User: The target is a DUF3883 domain-containing protein from Bacillaceae, possibly just one domain of it, and the binder is a 79-residue minibinder.

Target sequence: MVRKWRKNSFKPDKKTKYIEVKTTGGERAPFMMTLNELMFSQKEPNYYVLHRLYHFNCHTNSADFYLLNGDISTQRKLVATQYKVY

Starting design: QPYRVRFDFFLGGLRVSASREGANLSPEQELEVLQSLLIALEQMQAQGDDSPEMRRAIEILRERIARVQERVREEERRQ

Predicted structure:
Amino acid sequence: MVRKWRKNSFKPDKKTKYIEVKTTGGERAPFMMTLNELMFSQKEPNYYVLHRLYHFNCHTNSADFYLLNGDISTQRKLVATQYKVY
Amino acid sequence: QPYRVRFDFFLGGLRVSASREGANLSPEQELEVLQSLLIALEQMQAQGDDSPEMRRAIEILRERIARVQERVREEERRQ
């Protein structure tokens, strides 16, 4: 699933935020994120929010929802799944 | 804490509700949910789910978001 960054803020504090949305139809965890997404959340925690939708169901028009603001590594356990070898 | 959202685009309107502890959404919370839904639908559309129903749902959602954004701005100006 391809993720896109959004620049504009949804929050009334007038800060521009990058919004990443991770959507799955299945169970709550886990979900995948790229190293670049993780690094941005660590470098710019005041400008990053991840929106998590799971149990997404187009037949019942429903989902479960939560947010992760800022540095993802301080809020969830991360497991590396791919390695680049030089 | 996660909460349940429901939405209905197919009868000419959008209904969004949350079941977390029975609390109603503030305009700011509604905006967050609506924007998440919009991004999710746009991702599905880009991956091949590009039906007239999907296009109509996205249009309705964008219109609702614009109205909620204005309500949030109006409330900020009153403070």

How does this design sit on the target?

Expert: Every structure and outcome here comes from structure prediction, with no binding measured. The binder's first strand pairs with the target, its Y3, V5 and F7 making backbone hydrogen bonds to target F65, A63 and N61, while binder R4 forms a salt bridge with target D64. The binder's first helix lies alongside, with S36 at target H51, I39 against target I19 and V21, and M44 against target F56.

User: What does F7L/E28D do?

Expert: It is predicted to impair binding severely, so the starting design remains the current lead. F7, in the first strand, rests against target F56, N61 and S62, whereas E28, in the first helix, only grazes target K11. The variant cannot be placed reliably. Losing the aromatic ring is the likelier cause, though the substitutions are not separated.

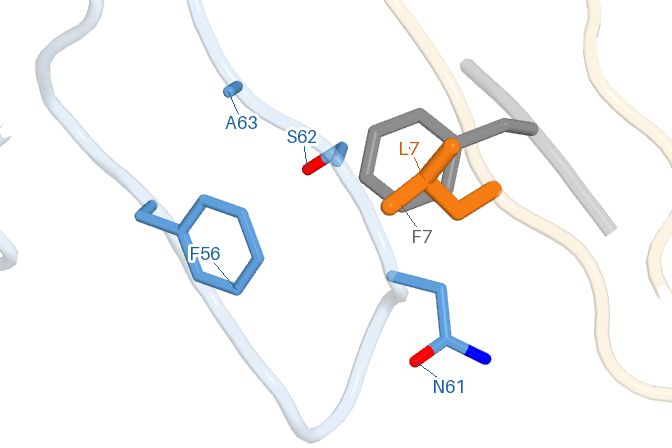
F7L beside target F56, N61, S62 and A63, with the old side chain gray, the new one orange and target residues blue. These views use one predicted model apiece and draw its polar contacts as dashes; the discussion ignores those that don't recur across predictions.

User: And Q1L/E42I?

Expert: This pair is computed to be unfavorable and is dropped. Q1, at the binder's tip, hardly reaches target F65, but E42 in the first helix forms a salt bridge with target R6. Isoleucine cannot pair with that charge, which may be why no dependable pose emerges.

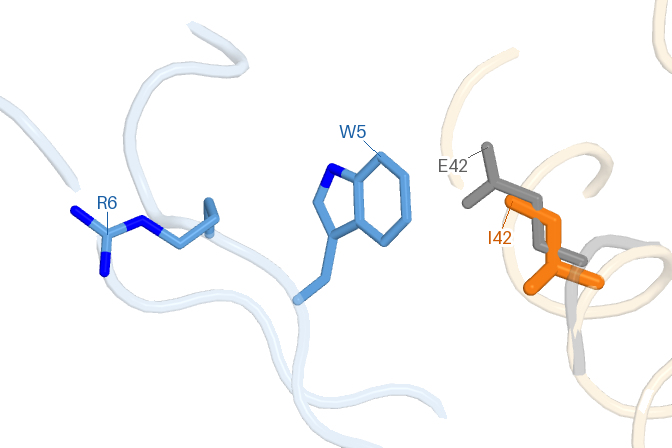
E42I with target W5 and R6.

User: How about P2S/F7L?

Expert: It comes out behind the starting design in the prediction, with its placement uncertain. P2, just before the first strand, has only glancing contact with target R28, Y54, F65 and Y66. Both designs containing F7L lose a clear pose, which suggests that leucine is a poor replacement for the ring here.

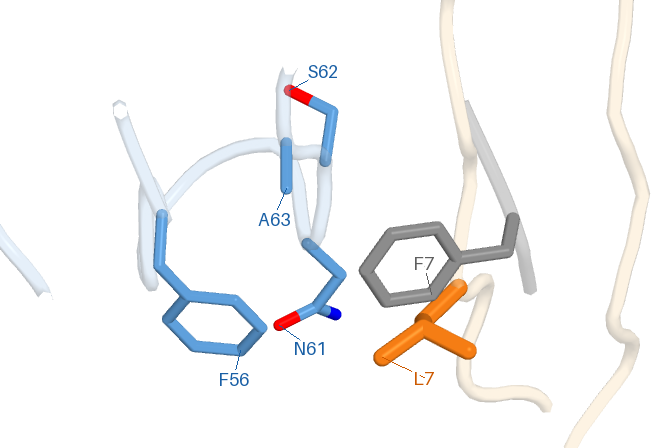
F7L with target F56, N61, S62 and A63.

User: What happens with V5L/V33I?

Expert: The pair is predicted to improve binding and becomes the current lead. In the first strand, L5 keeps the backbone bond to target A63, but its longer side chain now leans on target F65. I33, in the first helix, touches F65 as valine did. The extra carbons plausibly enclose that ring better. The pose also shifts: binder A18 meets target F65, binder E32 gains a salt bridge to target K17 and contact with H51, and binder S36 leaves target L53 and F65.

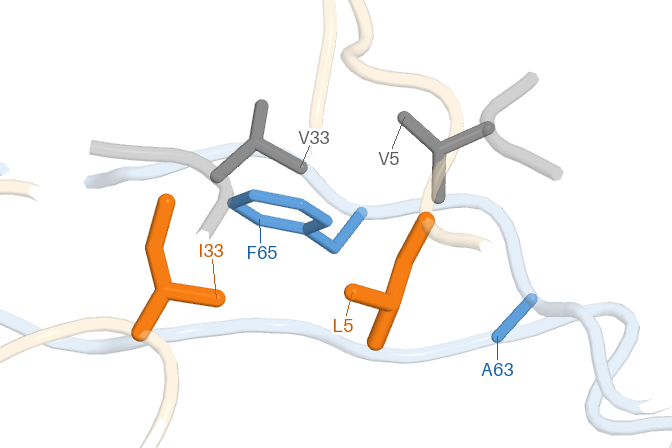
V5L/V33I with target A63 and F65.

User: What about E28M/Q29E?

Expert: The calculation disfavors it relative to the current lead. Neither of these first-helix residues has a lasting target contact beforehand, and E29 makes none. M28 and binder L31 both pick up target F10, so the contacts do not explain the decline.

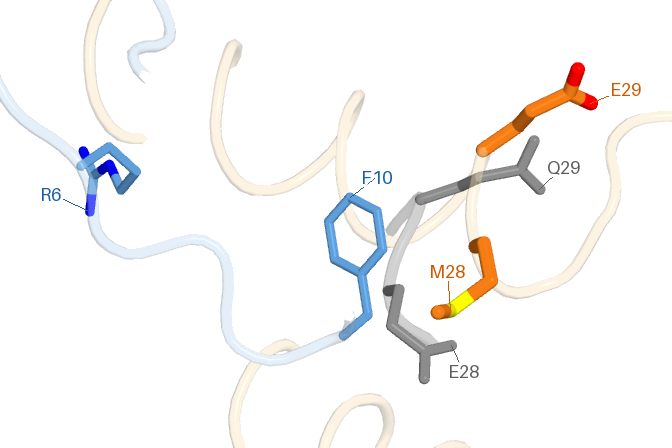
E28M/Q29E with target R6 and F10.

User: And M44L/L61T?

Expert: This is expected to reduce affinity sharply. L44 still touches target F56, binder Q43 gains a hydrogen bond to target T23, and binder position 61, in the second helix, stays off the interface. Branched leucine may fit less well than flexible methionine, or threonine may weaken the binder's fold, but the contacts settle neither possibility.

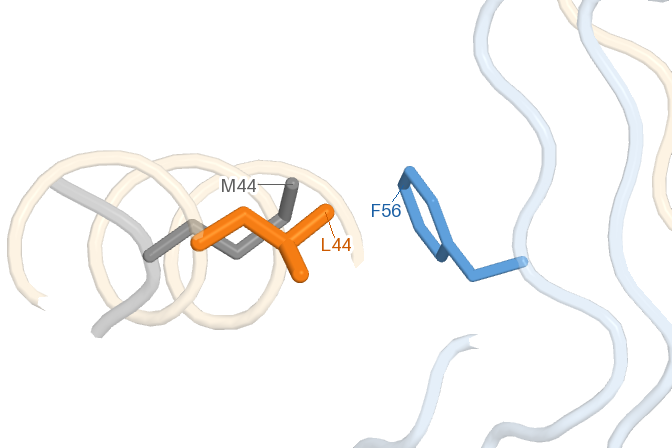
M44L with target F56.

User: How does S36A/L37Y fare?

Expert: It comes out ahead in the prediction and is the new current lead. Both positions are in the first helix. A36 gives up serine's hydrogen bond to target H51 but stays against it. Y37 keeps leucine's contact with target F56 and also reaches N61, touching it and hydrogen bonding to it. Binder F9 now meets target N61 and binder M54 meets target C58, while the F7 side chain withdraws. Tyrosine may suit this partly polar loop, and alanine favors a helix, so either could contribute.

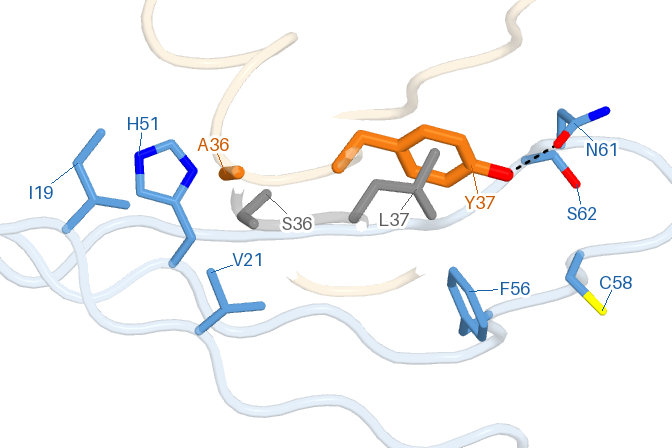
S36A/L37Y with target residues including H51, F56 and N61.

User: What does E42L/V72M give?

Expert: It is computed to be unfavorable, so the current lead stands. Neither E42, which has lost its earlier salt bridge, nor V72 in the second helix holds a regular target contact. L42 and binder I39 now touch target W5, and M72 touches target F10. These added hydrophobic contacts leave the decline unexplained.

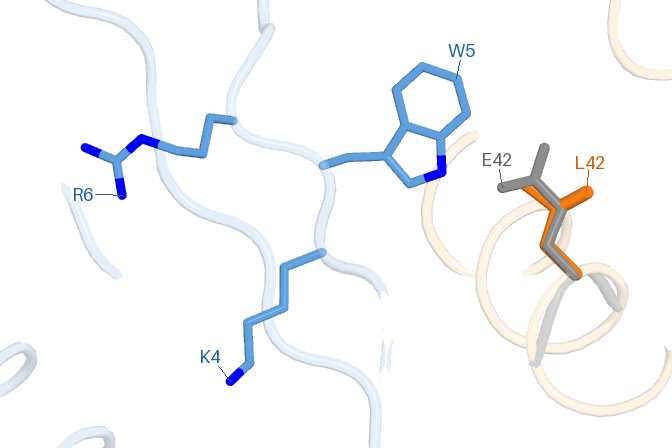
E42L with target K4, W5 and R6.

User: And P2S/L25F?

Expert: The calculation favors this design, which takes over as the current lead. S2 skims target R28, Y54 and F65 as proline did, and now Y66 too. Binder position 25, in a loop, is clear of the target with either side chain. Elsewhere, binder Q35 settles against target N8 with a hydrogen bond. The benefit may be indirect, and it cannot be assigned to either substitution.

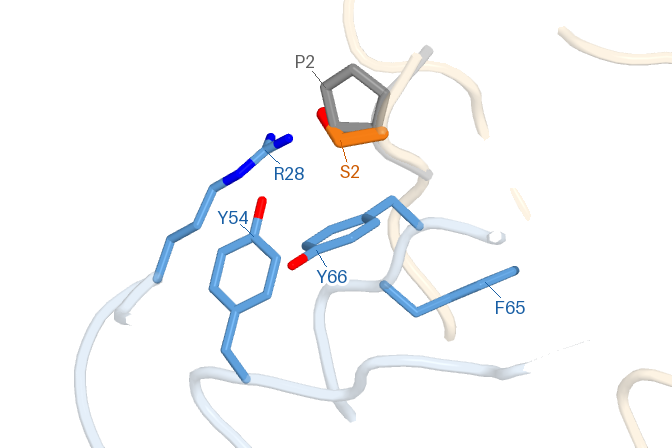
P2S with target R28, Y54, F65 and Y66.

User: What about Y3G/Q43E?

Expert: A large loss of affinity is expected. G3 retains the backbone bond to target F65 but has no ring to lay against it, and glycine tends to loosen strands. In the first helix, Q43 hydrogen bonds to the backbone of target V21, whereas E43 turns to target M1. The link from binder Q35 to target N8 also goes. New contacts from binder Q1, S2 and R4 to target L67, Y66 and S62 apparently do not compensate.

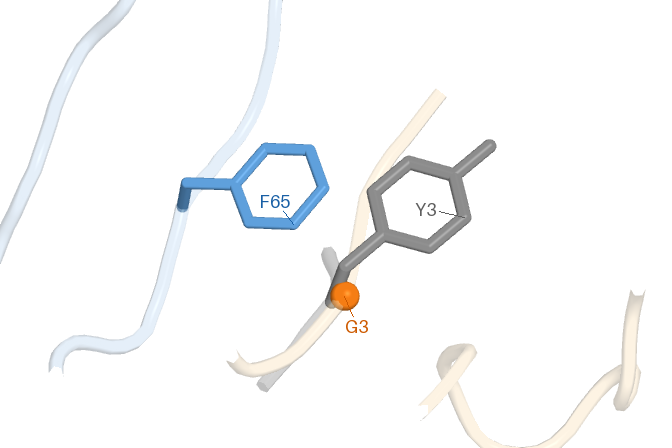
Y3G with target F65.

User: How does Y37K/Q43L do?

Expert: It falls far behind in the prediction, with no trustworthy placement. Lysine lacks the ring that Y37 sets against target F56 and N61, and leucine cannot make Q43's hydrogen bond to the backbone of target V21. Either loss could unseat the helix.

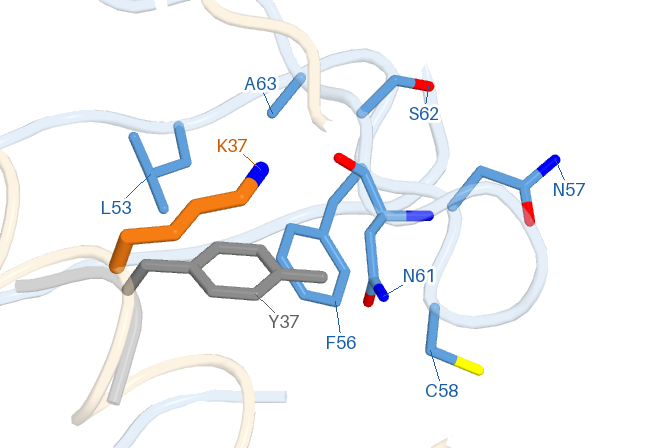
Y37K with target residues including F56, C58 and N61.

User: And L31F/Q69N?

Expert: Predicted binding is essentially unchanged, and the current lead is kept. L31, in the first helix, rests on target N8, while F31 merely brushes K7 and N8. In the second helix, N69 loses glutamine's faint contact with target N8. Binder Q35 lets go of that residue too, suggesting that contacts there are dispensable.

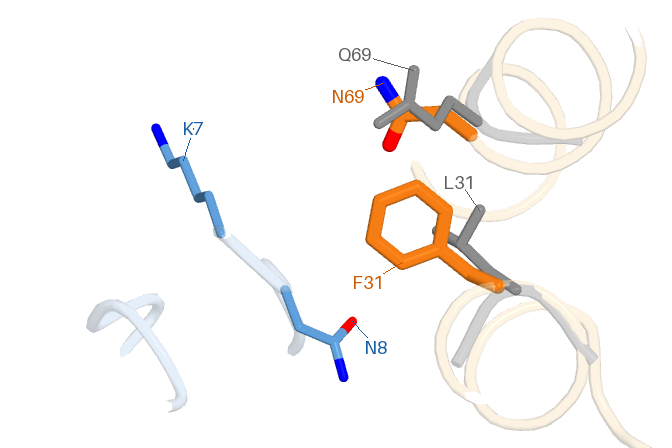
L31F/Q69N with target K7 and N8.

User: What does F9S/I39M do?

Expert: It is predicted to impair binding. Serine in the loop after the first strand loses F9's contact with target N61. M39 keeps target I19 and V21 but not K4. Binder Q35 and Q43 lose their hydrogen bonds, although binder L41 gains target F56. Looser packing at either substituted site could be responsible.

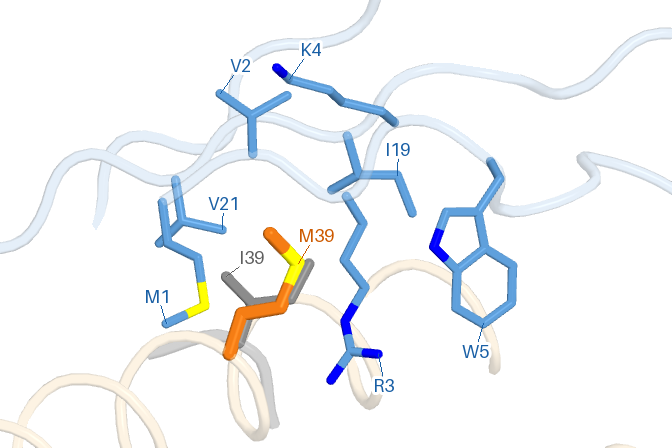
I39M with target residues including K4, I19 and V21.

User: What about E32W/I39Y?

Expert: The calculation strongly disfavors it and finds no convincing pose. E32 pairs with target K17, hydrogen bonds to H51 and lies against I19 and V49. Tryptophan removes its charge and adds bulk, while tyrosine may crowd I39's place against target I19 and V21.

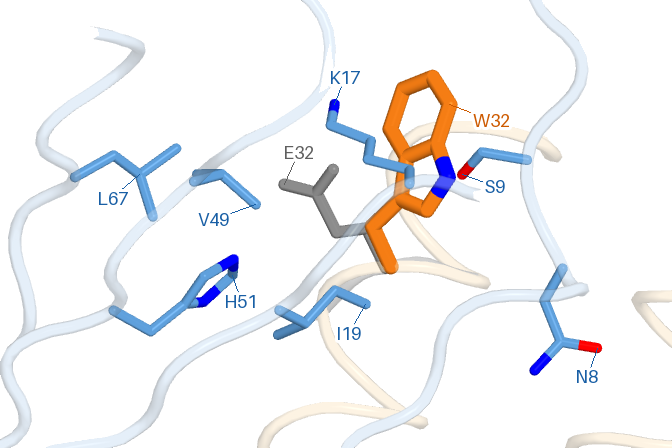
E32W, with the variant laid onto the earlier design's pose, near target K17, I19, V49 and H51.

User: And S2P/A18P?

Expert: This design comes out behind in the prediction. P2 makes the same light contacts as serine, and position 18, in the binder's second strand, is off the target before and after. Binder Q35 loses target N8, and binder Q43 gains target M1. Proline lacks a backbone NH and may disrupt that strand, though reverting position 2 could also matter.

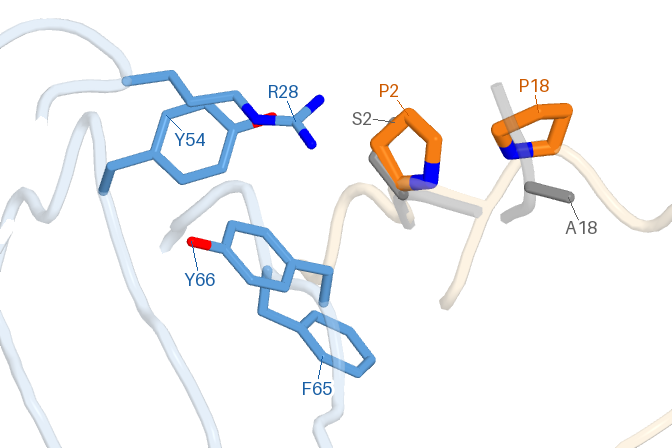
S2P/A18P with target R28, Y54, F65 and Y66.

User: How does Q35G/M44Y fare?

Expert: It is computed to be highly unfavorable. G35 loses target N8 and may destabilize the first helix. Y44 keeps target F56 and hydrogen bonds to the backbone of G25, but gives up methionine's contact with C58. Binder A40 gains target T23 while binder I39 loses target I19, hinting at a helix that sits less well.

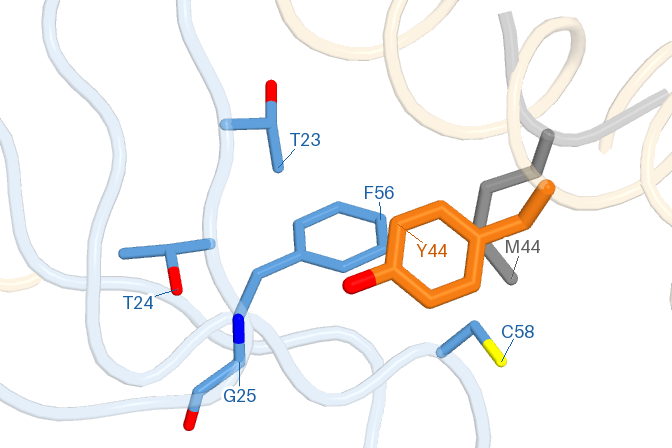
M44Y with target residues including G25, F56 and C58.

User: What happens with Y3N/A36S?

Expert: Affinity is expected to drop steeply, and the pose becomes uncertain. Asparagine removes Y3's ring from target F65, and serine puts a hydroxyl back beside target H51. Earlier designs hold a pose with S36, so the lost ring is the stronger suspect, although the two are not separated.

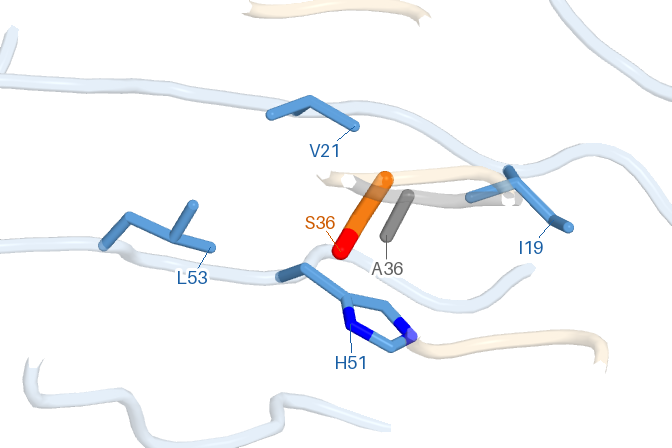
A36S, with the variant laid onto the earlier design's pose, near target I19, V21, H51 and L53.

User: And I33K/I39M?

Expert: The pair is predicted to impair binding greatly. I33 sits against target F65, which K33 scarcely reaches, and a charge probably suits this hydrophobic cluster poorly. M39 again loses target K4 while keeping I19 and V21. A new hydrogen bond from binder R4 to target S62 does not rescue the design.

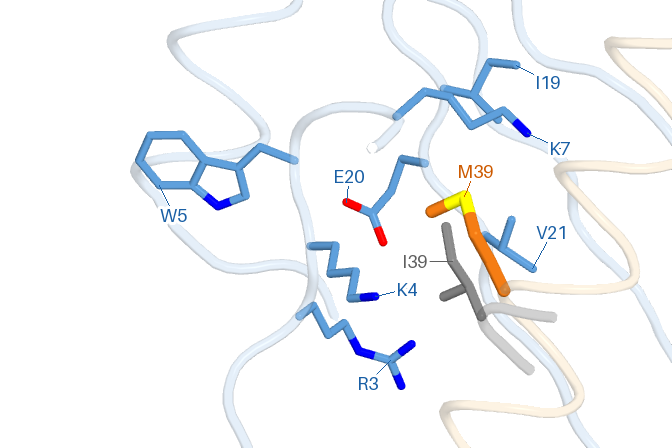
I39M with target residues including K4, I19 and V21.

User: What does A40F/A46D do?

Expert: It is heavily disfavored by the calculation. In the first helix, A40 touches target F56, and F40 extends to T23 and L53 as well, but binder Y37 loses target F56 and binder Q35 loses target N8. The large ring may displace its neighbor. Binder position 46 stays off the target, though aspartate could weaken the helix.

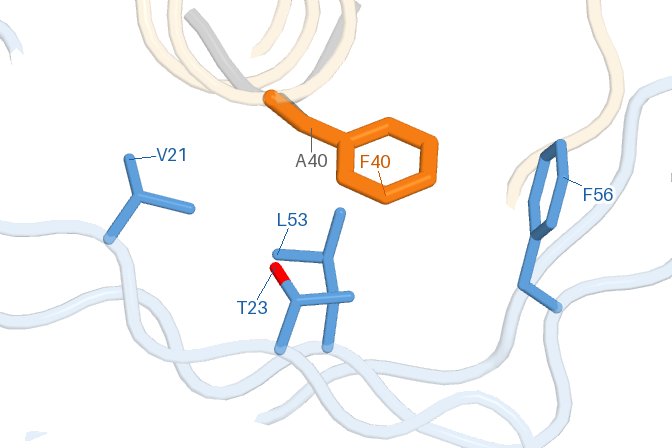
A40F with target V21, T23, L53 and F56.

User: Which design is best overall?

Expert: The current lead, which carries P2S/V5L/L25F/V33I/S36A/L37Y, comes out far ahead of the starting design in the prediction, with a confidently modelled interface.

Final design: QSYRLRFDFFLGGLRVSASREGANFSPEQELEILQAYLIALEQMQAQGDDSPEMRRAIEILRERIARVQERVREEERRQ

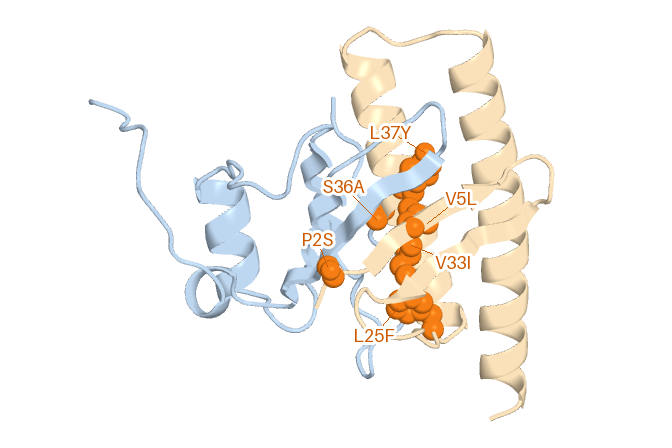
The whole final complex, with the target pale blue, the binder pale orange and side chains that differ from the start as orange spheres.

User: What does this target want from a binder?

Expert: The predictions favor a strand paired with target N61, A63 and F65, with a helix fitted closely beside it. Since the substitutions come in pairs, the preferences at single positions are inferences.

Target F65 is best served by aromatic and aliphatic side chains, here binder Y3, L5, V16 and I33. Around target F56, C58 and N61, the favored binder residues are F7 and F9, a ring that can hydrogen bond at Y37, a small A40 and a flexible M44. Along the other target strands, binder A36 stays compact against H51, and branched I39 covers I19 and V21. The polar anchors are binder R4 to target D64, binder E32 to target K17 and H51, and binder Q43 to the backbone of target V21.

The predictions argue against removing the binder's aromatic rings at 3, 7, 9 and 37, putting a charge at 33, adding bulk at 32, 39, 40 or 44, and placing glycine or proline within its strands and helices. Extra hydrophobic contact with target W5 or F10 brings no predicted gain in these designs, so preserving the fit around target F65, H51 and F56 comes first.